Designing an antibody Fv against a DUF1902 protein

A tryptophan on a beta strand, next to a glycine-rich loop and amid many acidic side chains, marks the binding site on this target, a DUF1902 domain-containing protein from Pseudonocardiaceae. All structures and binding effects here are model predictions, and experiments might show something different.

The target sequence is: MNSTIAIMLQFDWGTGPFWVSVDGEIPYDCCPDEINEVVPLSDELIDAVAEWDERMQRTYNDDVPQDSGIQDPEEEARWKDEGRELARRLKAEVGADVRVEYAPLGGAVEIIEG

The starting design is: VH: QVQLQESGPGLVKPSETLSLTCTVSGGSVSSGGKNWGWIRQPPGKGLEWIGSIYYRGLAIYNPSLKSRVTISVDTSKNQFSLKMNSMTAADTAVYYCARMLKLYDYDSGNQISGYFPYWGQGTLVTVSS VL: QSALTQPPSVSGAPGQRVAISCTGSSADIGAGNLVHWYQQLPRTAPKLLIYGGSKRASGVPDRFSGSQSGTSASLVITGLQPEDEADYFCQSTESLSKRAVFGTGTKVTVL

The predicted pose of the binder on its target:
């Protein structure tokens, strides 16, 4: 029997950006160098997601965690839009059988249909 | 099933550095969702989180201990470790290593919360001259 | 950082109901941070009972239940058994700091 796979692209500090659910189970985070064990993705997409993730990961302020993040609102909005486009590319690569979602930082989960 | 075992000295002199190691079996220290933590409990008292190690080796520490604590991973030995400098009598405690998982709940609006479903048996560290 | 506040002790006879409160602030439980619960039998490591506010860990009897609202969470044990005599701790994780915060602990005594 085929497994039912869902993947959400979601940023959080200290986690890998792919969140994988198999057969409706609680999602787990999966880093760029492990995602191919779940679904085959192009190296180009994996690298793009990794670079997108790293740009926000390095904003973590361990002295004052509340100050973490991209400080320029226009730059933050572009980063969120890039994440949405990466989720669309992810959906295009995995096809109709894998549910894909995007959770923009601070926003509601979006279903990515194609 | 994942199993955790602490190892290290049971006695440390004041001002010296504590070094503890947690050996992971039944799973890889480097496999997906790889968050690990150290928690301590002074005798007869409550639990105090020391720190956790996250994605790609990012470590987050209890602010009250941060200046003297380091957590690291050794993938070749399937272990993670705790170093704590400048030990005092107040640091006498049982030290636990633990696996940390992250709860993601669609119903509660993308909340991510760390919790500890797997613990080592604990090792007592006494700080005494 | 402040611990989550729990009563130092509660007690009950076998078969009775006991409840353990876990009180935080607007910065932890009141911010929507989920609460987890652990049982610690004497001279043993803590064992996960409840996670995500109300979900039971594998193998935990349904006489254990959890809930949370506002700045508080509650663990309820119904049908109290002698083997439930233990220490109980709540725990949450602060949103941005990612700091785990444990409660002060509650000793449950079975009379």
């Amino acid at each position: 029997m085929n497994s039912t796979i869902a993947i959400m692209l979601q940023f959080d500090w200290g986690t890998g950006p792919f969140w994988v659910s198999v057969d409706g189970e609680i999602p787990y985070d999966c880093c760029p160098d492990e995602i191919n064990e779940v679904v085959p993705l192009s190296d180009e997409l994996i690298d793009a997601v990794a670079e997108w993730d790293e740009r926000m990961q390095r904003t973590y302020n361990d002295d004052v965690p509340q100050d973490s993040g991209i400080q320029d609102p226009e730059e933050e909005a572009r980063w969120k839009d890039e994440g949405r486009e990466l989720a669309r590319r992810l959906k295009a690569e995995v096809g109709a059988d894998v549910r894909v979602e995007y959770a923009p930082l601070g926003g509601a989960v979006e279903i990515i249909e194609g | 099933q994942v199993q955790l075992q602490e190892s290290g000295p049971g006695l440390v002199k004041p001002s010296e550095t504590l070094s503890l190691t947690c050996t992971v079996s039944g799973g890889s220290v480097s496999s997906g969702g790889k968050n690990w933590g150290w928690i301590r409990q002074p005798p007869g008292k409550g639990l105090e989180w020391i720190g956790s190690i996250y994605y790609r080796g990012l470590a987050i520490y209890n602010p009250s201990l941060k200046s003297r604590v380091t957590i690291s991973v050794d993938t070749s030995k399937n272990q993670f470790s705790l170093k704590m400098n400048s030990m005092t009598a107040a640091d006498t405690a049982v030290y636990y290593c633990a696996r940390m998982l992250k709860l993601y709940d669609y119903d509660s609006g993308n909340q991510i919360s760390g919790y500890f479903p797997y613990w080592g048996q604990g090792t007592l560290v006494t700080v005494s001259s | 950082q402040s611990a989550l506040t729990q009563p130092p002790s509660v007690s009950g006879a076998p078969g009775q109901r006991v409840a353990i409160s876990c009180t935080g602030s607007s910065a932890d439980i009141g911010a929507g941070n989920l609460v987890h619960w652990y049982q610690q039998l004497p001279r043993t490591a803590p064992k996960l009972l409840i996670y995500g506010g109300s979900k039971r860990a594998s193998g935990v009897p349904d006489r254990f239940s959890g809930s949370q609202s506002g700045t508080s969470a509650s663990l309820v044990i119904t049908g109290l058994q002698p083997e439930d005599e233990a220490d109980y701790f709540c725990q949450s994780t602060e949103s941005l700091s990612k700091r785990a915060v444990f409660g002060t602990g509650t000793k449950v005594t079975v009379l």

Binder residues carry VH or VL, and all others belong to the target. Numbering is sequential along each chain. At the start, CDR-H3 covers that tryptophan, Trp19, CDR-H2 lies against the loop from Gly14 to Gly16, and CDR-L3 reaches Trp13 and Tyr60. Each round mutates the working design, the best so far, and is judged against it.

What happens with VH Leu103→Ile and VH Ile112→Thr, both in CDR-H3? The result is a better predicted binder and becomes the working design. VH residue 103 meets Ile26 either way. VH Thr112 still rests against Asp12 and Trp19 but adds hydrogen bonds to Asp12, while VH Gly33 loses a backbone bond to Asp29. A hydroxyl plausibly suits the carboxylate better than a hydrocarbon does, though neither mutation is tested alone.

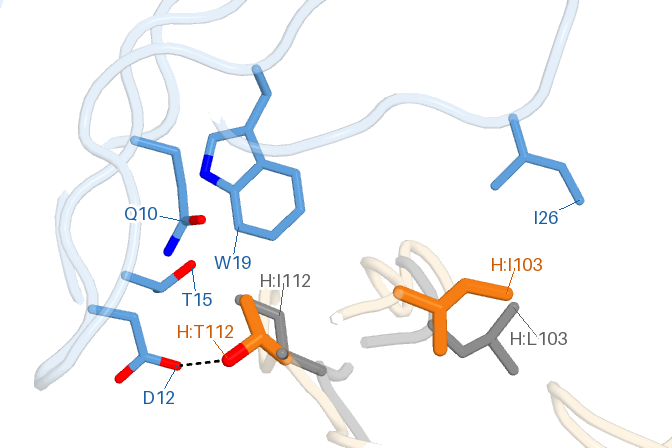
VH Ile112→Thr and VH Leu103→Ile, old side chains gray and new ones orange, with target Asp12, Trp19 and Ile26 in blue. These views use one predicted model apiece and draw its polar contacts as dashes; some don't hold up in repeat predictions, and the text doesn't count them.

How do VH Ser31→His and VH Tyr55→Gly fare? The calculation disfavors them, and the working design stands. In CDR-H1, histidine gives up serine's hydrogen bond to Glu34. In CDR-H2, glycine removes a ring that lay against Cys31 and Pro32, along with a hydrogen bond to Asp53. Either loss could account for the decline.

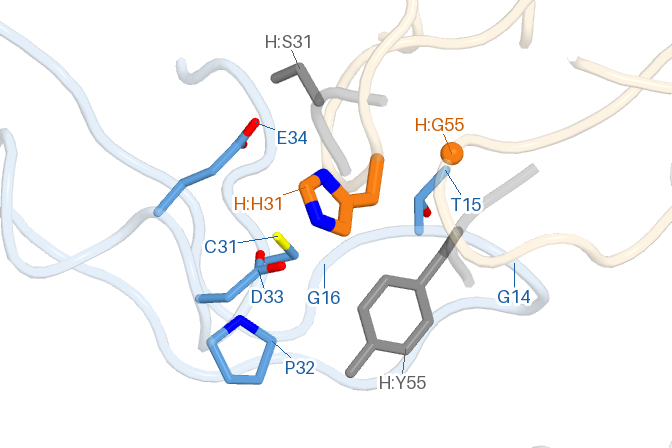
VH Tyr55→Gly and VH Ser31→His near target Gly14, Cys31, Pro32 and Glu34.

What does VH Tyr106→Arg do on its own? It is predicted to stabilize the complex and is kept. This CDR-H3 position trades a contact with Val109 for a salt bridge to Glu101 on a target strand. Elsewhere, VH Lys34 pairs with Asp33 and VH Asn110 hydrogen-bonds to Gln10. The gain belongs to this one mutation, probably because it matches a positive charge to an acid.

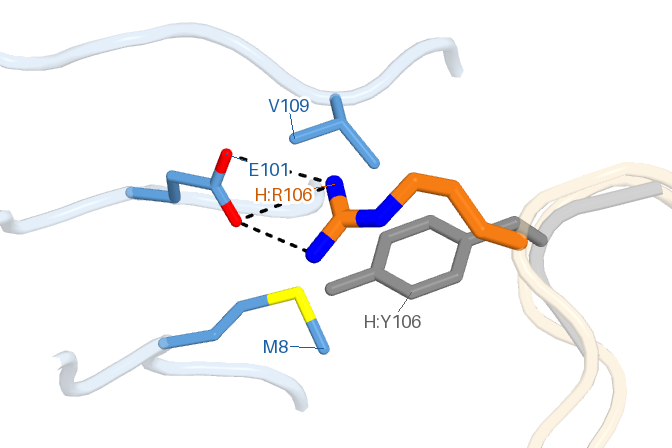
VH Tyr106→Arg with target Met8, Glu101 and Val109.

What comes of VH Gly32→Ile with VH Arg106→Ser? This is a far poorer predicted binder and is discarded. Isoleucine touches Glu34 but lacks glycine's backbone hydrogen bond to it. Serine makes no lasting contact, so the Glu101 salt bridge goes, and VH Asn110 lets go of Gln10. Losing polar links in both loops likely explains the drop.

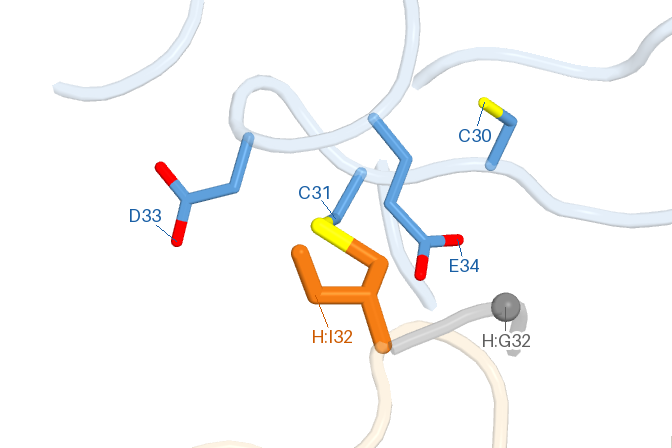
VH Gly32→Ile beside target Cys31, Asp33 and Glu34.

How does the model judge VH Leu58→Ile and VL Leu96→Phe? It finds this design less likely to bind, so neither stays. In CDR-H2, VH Leu58 leans on Tyr60, a contact the differently branched isoleucine does not hold. In CDR-L3, phenylalanine meets Gln66 as leucine did. VH Asn110 again loses Gln10. Side-chain shape may matter beside Tyr60, although the effects cannot be separated.

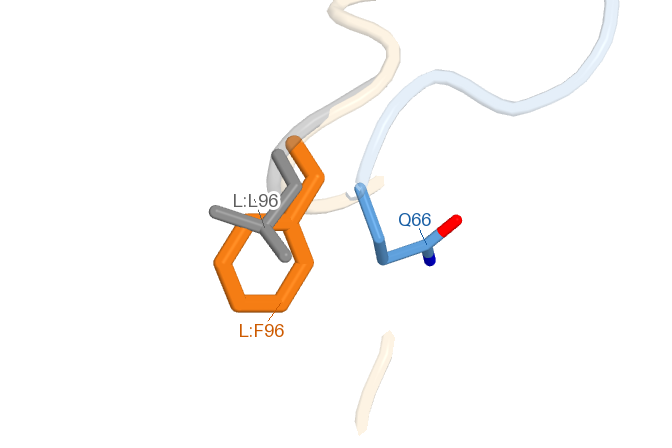
VL Leu96→Phe next to target Gln66.

What if VH Gly33→Arg is paired with VH Leu58→Asp? The pair is predicted to destabilize the complex greatly and is dropped. Arginine only grazes Asp29 and forms no salt bridge, while aspartate abandons Tyr60. Existing salt bridges to Asp33 and Glu54 also disappear. A new negative charge may be unwelcome on this acidic surface, and a new positive one does not necessarily find a partner.

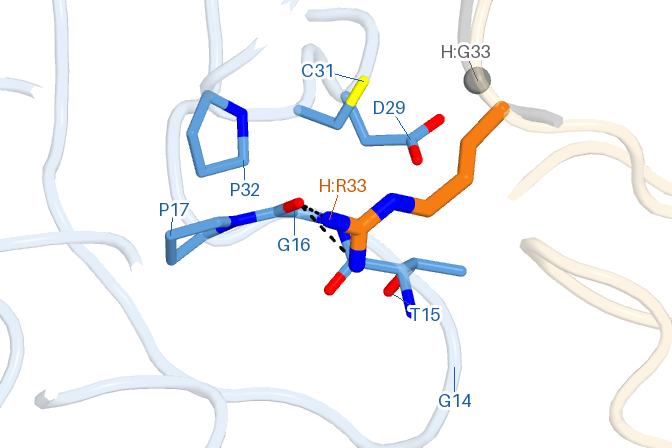
VH Gly33→Arg near target Thr15, Asp29 and Cys31.

And VH Gly33→Ser with VL Thr93→Tyr? The calculation favors them, and both join the working design. Where glycine only brushed Asp29 and Glu34, serine settles against the first and hydrogen-bonds to the second. VH Tyr55 also gains contacts with Gly14, Thr15 and Asp53. VL residue 93 has no steady contact before or after, so serine offers the more visible explanation, but an indirect contribution from the new tyrosine remains possible.

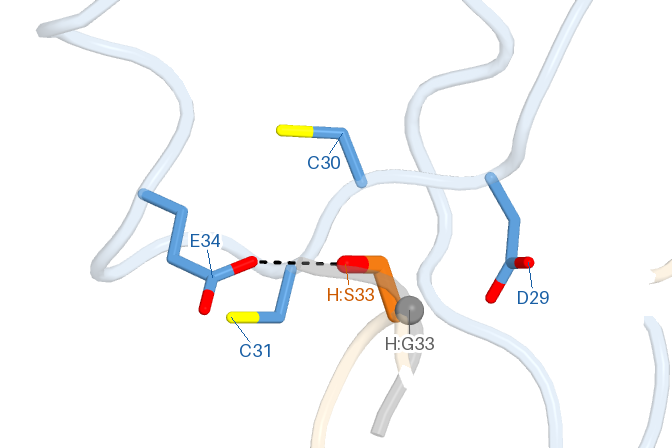
VH Gly33→Ser with target Asp29, Cys31 and Glu34.

What follows from VH Tyr55→Ala and VH Thr112→Asn? Binding becomes much less likely, by the model, and the working design is unchanged. Tyrosine spanned the Gly14 loop, Cys31, Asp53 and Gln57, whereas alanine hardly reaches the target, and the binder shifts position. Asparagine keeps the contacts with Asp12 and Trp19 and adds a hydrogen bond to Gln10, which makes the missing ring the likelier cause.

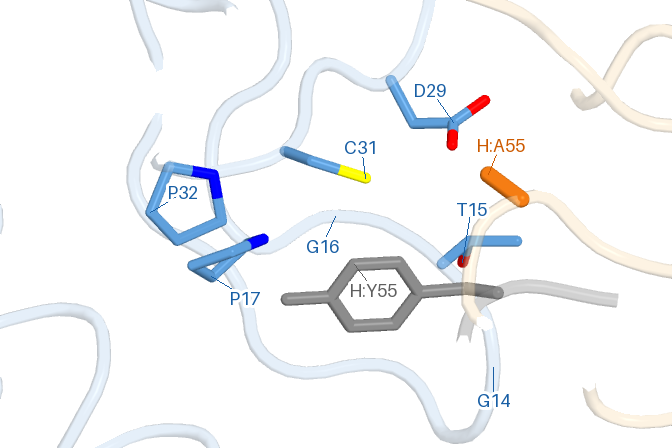
VH Tyr55→Ala facing target Gly14, Thr15, Gly16 and Cys31.

Where do VH Ser33→Ala and VL Leu96→Val lead? Predicted binding is about the same, and neither is adopted. Alanine loses the hydrogen bond to Glu34. Valine stays against Pro65 and Gln66 but lacks leucine's backbone bond to Tyr60. These bonds appear dispensable here, so a lost contact need not mean a poorer design.

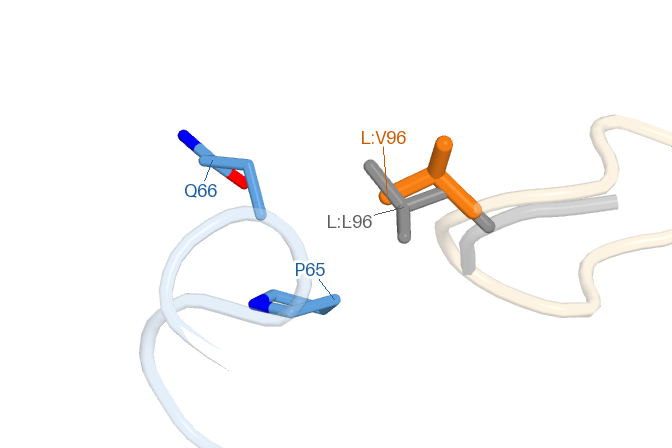
VL Leu96→Val beside target Pro65 and Gln66.

What is the effect of VH Arg56→Asn with VH Thr112→His? They are strongly disfavored by the calculation and set aside. In CDR-H2, asparagine hydrogen-bonds to Gln57 but cannot replace arginine's salt bridge to Glu54 on the target helix. Histidine retains Asp12 and Trp19 and engages Gln10, which VH Asn110 loses. The missing charge, crowding by the larger ring, or both may be responsible.

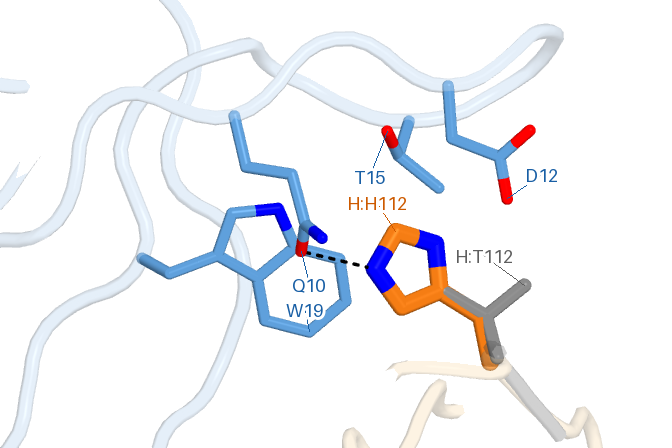
VH Thr112→His among target Gln10, Asp12, Thr15 and Trp19.

How about VH Lys102→Arg and VH Ile103→Gly, neighbors in CDR-H3? They give a much poorer predicted binder and are not kept. Arginine gains a salt bridge to Asp12 and touches Thr15, but forfeits lysine's hydrogen bond to the Gly14 backbone and its contact with Trp19. VH residue 103 touches the target only lightly in either form, though glycine might loosen the loop. The new salt bridge evidently does not offset the costs.

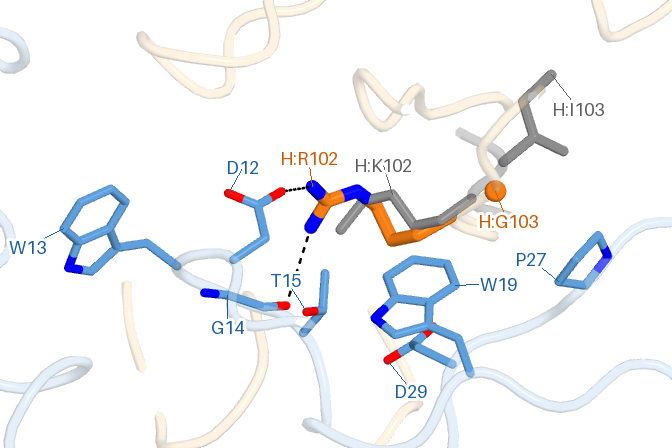
VH Lys102→Arg and VH Ile103→Gly with target Asp12, Gly14, Trp19 and Pro27.

What do VH Ala59→Ile and VH Gly114→Ala bring? Together they are predicted to stabilize the complex, and both are carried forward. VH residue 59 only skims Asp62 before and after, and VH residue 114 holds no contact, so their own contacts do not explain the gain. They may adjust the loops, since VH Lys102 now hydrogen-bonds to Thr15, VH Asn110 meets Met8 and VL Leu96 reaches Trp13, although some other contacts lapse.

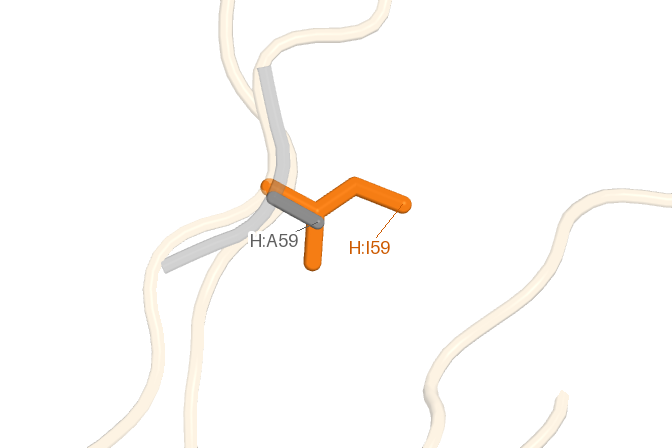
VH Ala59→Ile, with no target residue close enough to draw.

How does the design respond to VH Gly32→Arg and VL Leu96→His? By the model it is far less likely to bind, so both are dropped. Arginine touches Cys31 and pairs with Asp33, but the backbone bond to Glu34 goes. Histidine preserves leucine's contacts except the one with Trp13. Glycine may allow a backbone shape that larger residues disturb, and a polar ring may suit Trp13 less well than leucine.

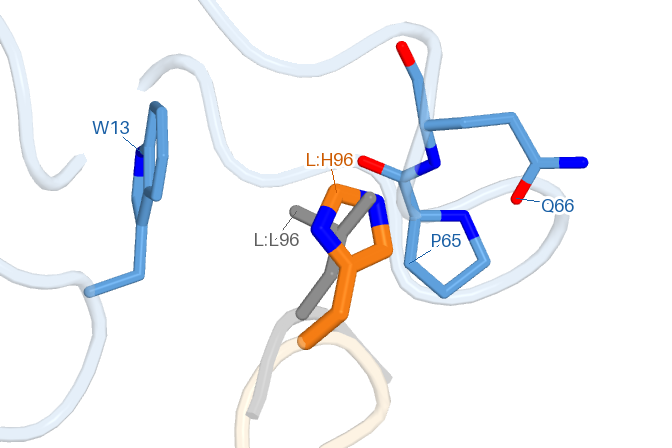
VL Leu96→His near target Trp13, Pro65 and Gln66.

What about VL Tyr51→Asp with VL Ser97→Gln? The calculation disfavors the pair, leaving the working design in place. The framework tyrosine covers Ile26, a nonpolar side chain for which a short, charged aspartate is probably a poor partner. In CDR-L3, glutamine loses serine's backbone hydrogen bond to Tyr60 and makes only glancing contacts.

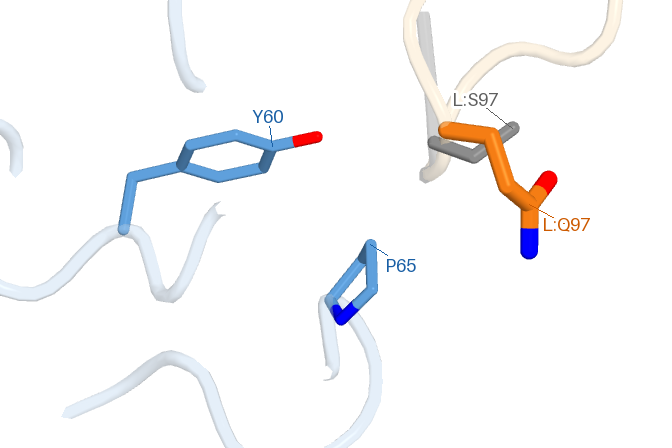
VL Ser97→Gln beside target Tyr60 and Pro65.

What results from VH Tyr55→Asn and VL Leu96→Val? A large destabilization is predicted, and neither is retained. Asparagine keeps the backbone bond to Gly14, touches Thr15 and hydrogen-bonds to Asp29, but leaves Gly16, Cys31, Pro32, Asp53 and Gln57. Valine loses Trp13 and Tyr60. Because valine was tolerated in an earlier pairing, suspicion falls mainly on the lost tyrosine, although the working design has since changed.

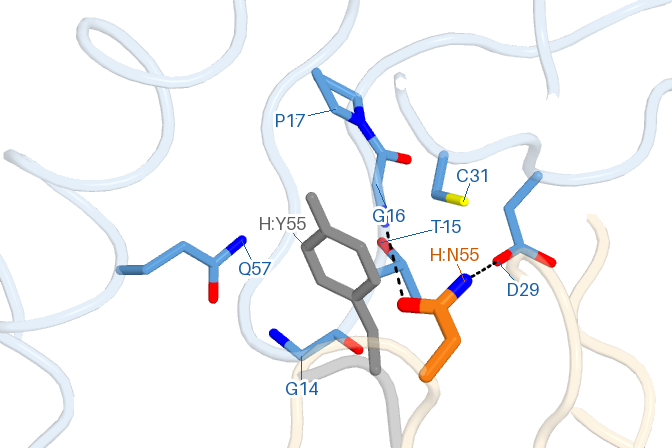
VH Tyr55→Asn with target Gly14, Thr15, Asp29 and Gln57.

How do VH Ser33→Tyr and VL Leu96→Ile turn out? They make a far poorer predicted binder and are discarded. Tyrosine spreads over Tyr28, Asp29 and Glu34, but sacrifices the hydrogen bond that serine now makes to the Cys31 backbone. Isoleucine loses Trp13 and Gln66. Taken with the earlier arginine, this suggests that VH position 33 suits small residues, though neither large one is tested alone.

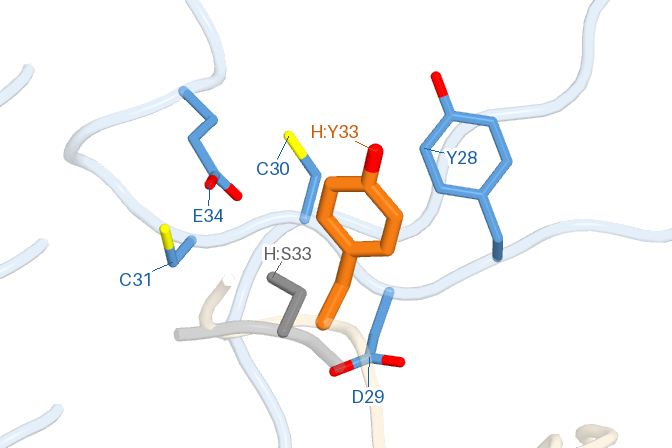
VH Ser33→Tyr near target Tyr28, Asp29, Cys31 and Glu34.

What happens when VH Tyr55→Val accompanies VH Ile60→Lys? The calculation strongly disfavors the combination, and it is not adopted. Valine holds only Thr15 and Cys31, without the hydrogen bonds to Gly14 and Asp53. Lysine forms a salt bridge to Asp62 but gives up isoleucine's contact with Tyr60, and VH Lys66 loses its bridge to Asp63. A small hydrophobic residue seems unable to stand in for the tyrosine, though the lysine may share the blame.

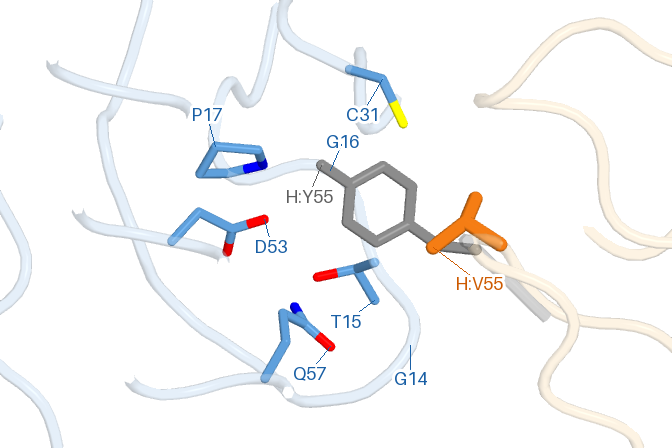
VH Tyr55→Val facing target Gly14, Thr15, Cys31 and Asp53.

The best design overall is a far better predicted binder than the start, with a confidently modelled interface. It combines VH Gly33→Ser, VH Ala59→Ile, VH Leu103→Ile, VH Tyr106→Arg, VH Ile112→Thr, VH Gly114→Ala and VL Thr93→Tyr.

Its sequence is: VH: QVQLQESGPGLVKPSETLSLTCTVSGGSVSSGSKNWGWIRQPPGKGLEWIGSIYYRGLIIYNPSLKSRVTISVDTSKNQFSLKMNSMTAADTAVYYCARMLKIYDRDSGNQTSAYFPYWGQGTLVTVSS VL: QSALTQPPSVSGAPGQRVAISCTGSSADIGAGNLVHWYQQLPRTAPKLLIYGGSKRASGVPDRFSGSQSGTSASLVITGLQPEDEADYFCQSYESLSKRAVFGTGTKVTVL

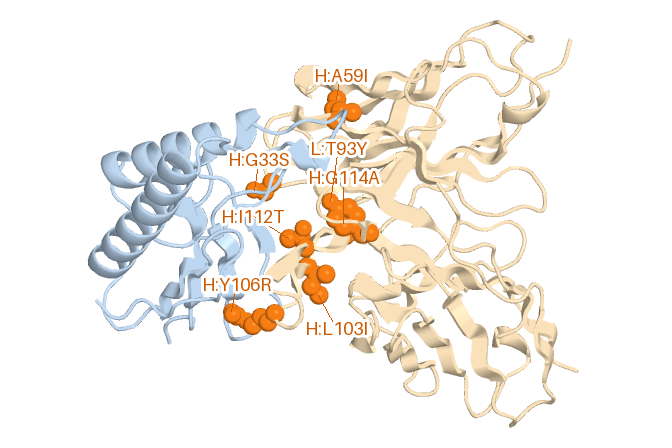
The whole final complex, target pale blue and binder pale orange, with side chains that differ from the start as orange spheres.

Against this target, the predictions favor tyrosine at VH 55, covering the Gly14 loop and hydrogen-bonding to Asp53. They also favor positive charges that reach particular acids: VH Arg106 at Glu101, the only gain traced to a single mutation, along with VH Arg56 at Glu54, VH Lys102 at Asp29, VH Lys66 at Asp62 and Asp63, and VL Lys98 at Asp12. Threonine at VH 112 offers Asp12 a compact polar partner, while glycine at VH 32 and a small residue at VH 33 suit the stretch from Asp29 to Glu34.

For nonpolar contact, the favored design places VH Tyr104 on Trp19, VH Leu58 and VH Ile60 on Tyr60, VH Ile103 and VL Tyr51 on Ile26, and VL Leu96 by Trp13 and Pro65. With the caution that most mutations come in pairs, the predictions argue against shrinking VH Tyr55, adding bulk to CDR-H1, removing the arginines that face Glu54 and Glu101, or putting aspartate where a nonpolar contact stands.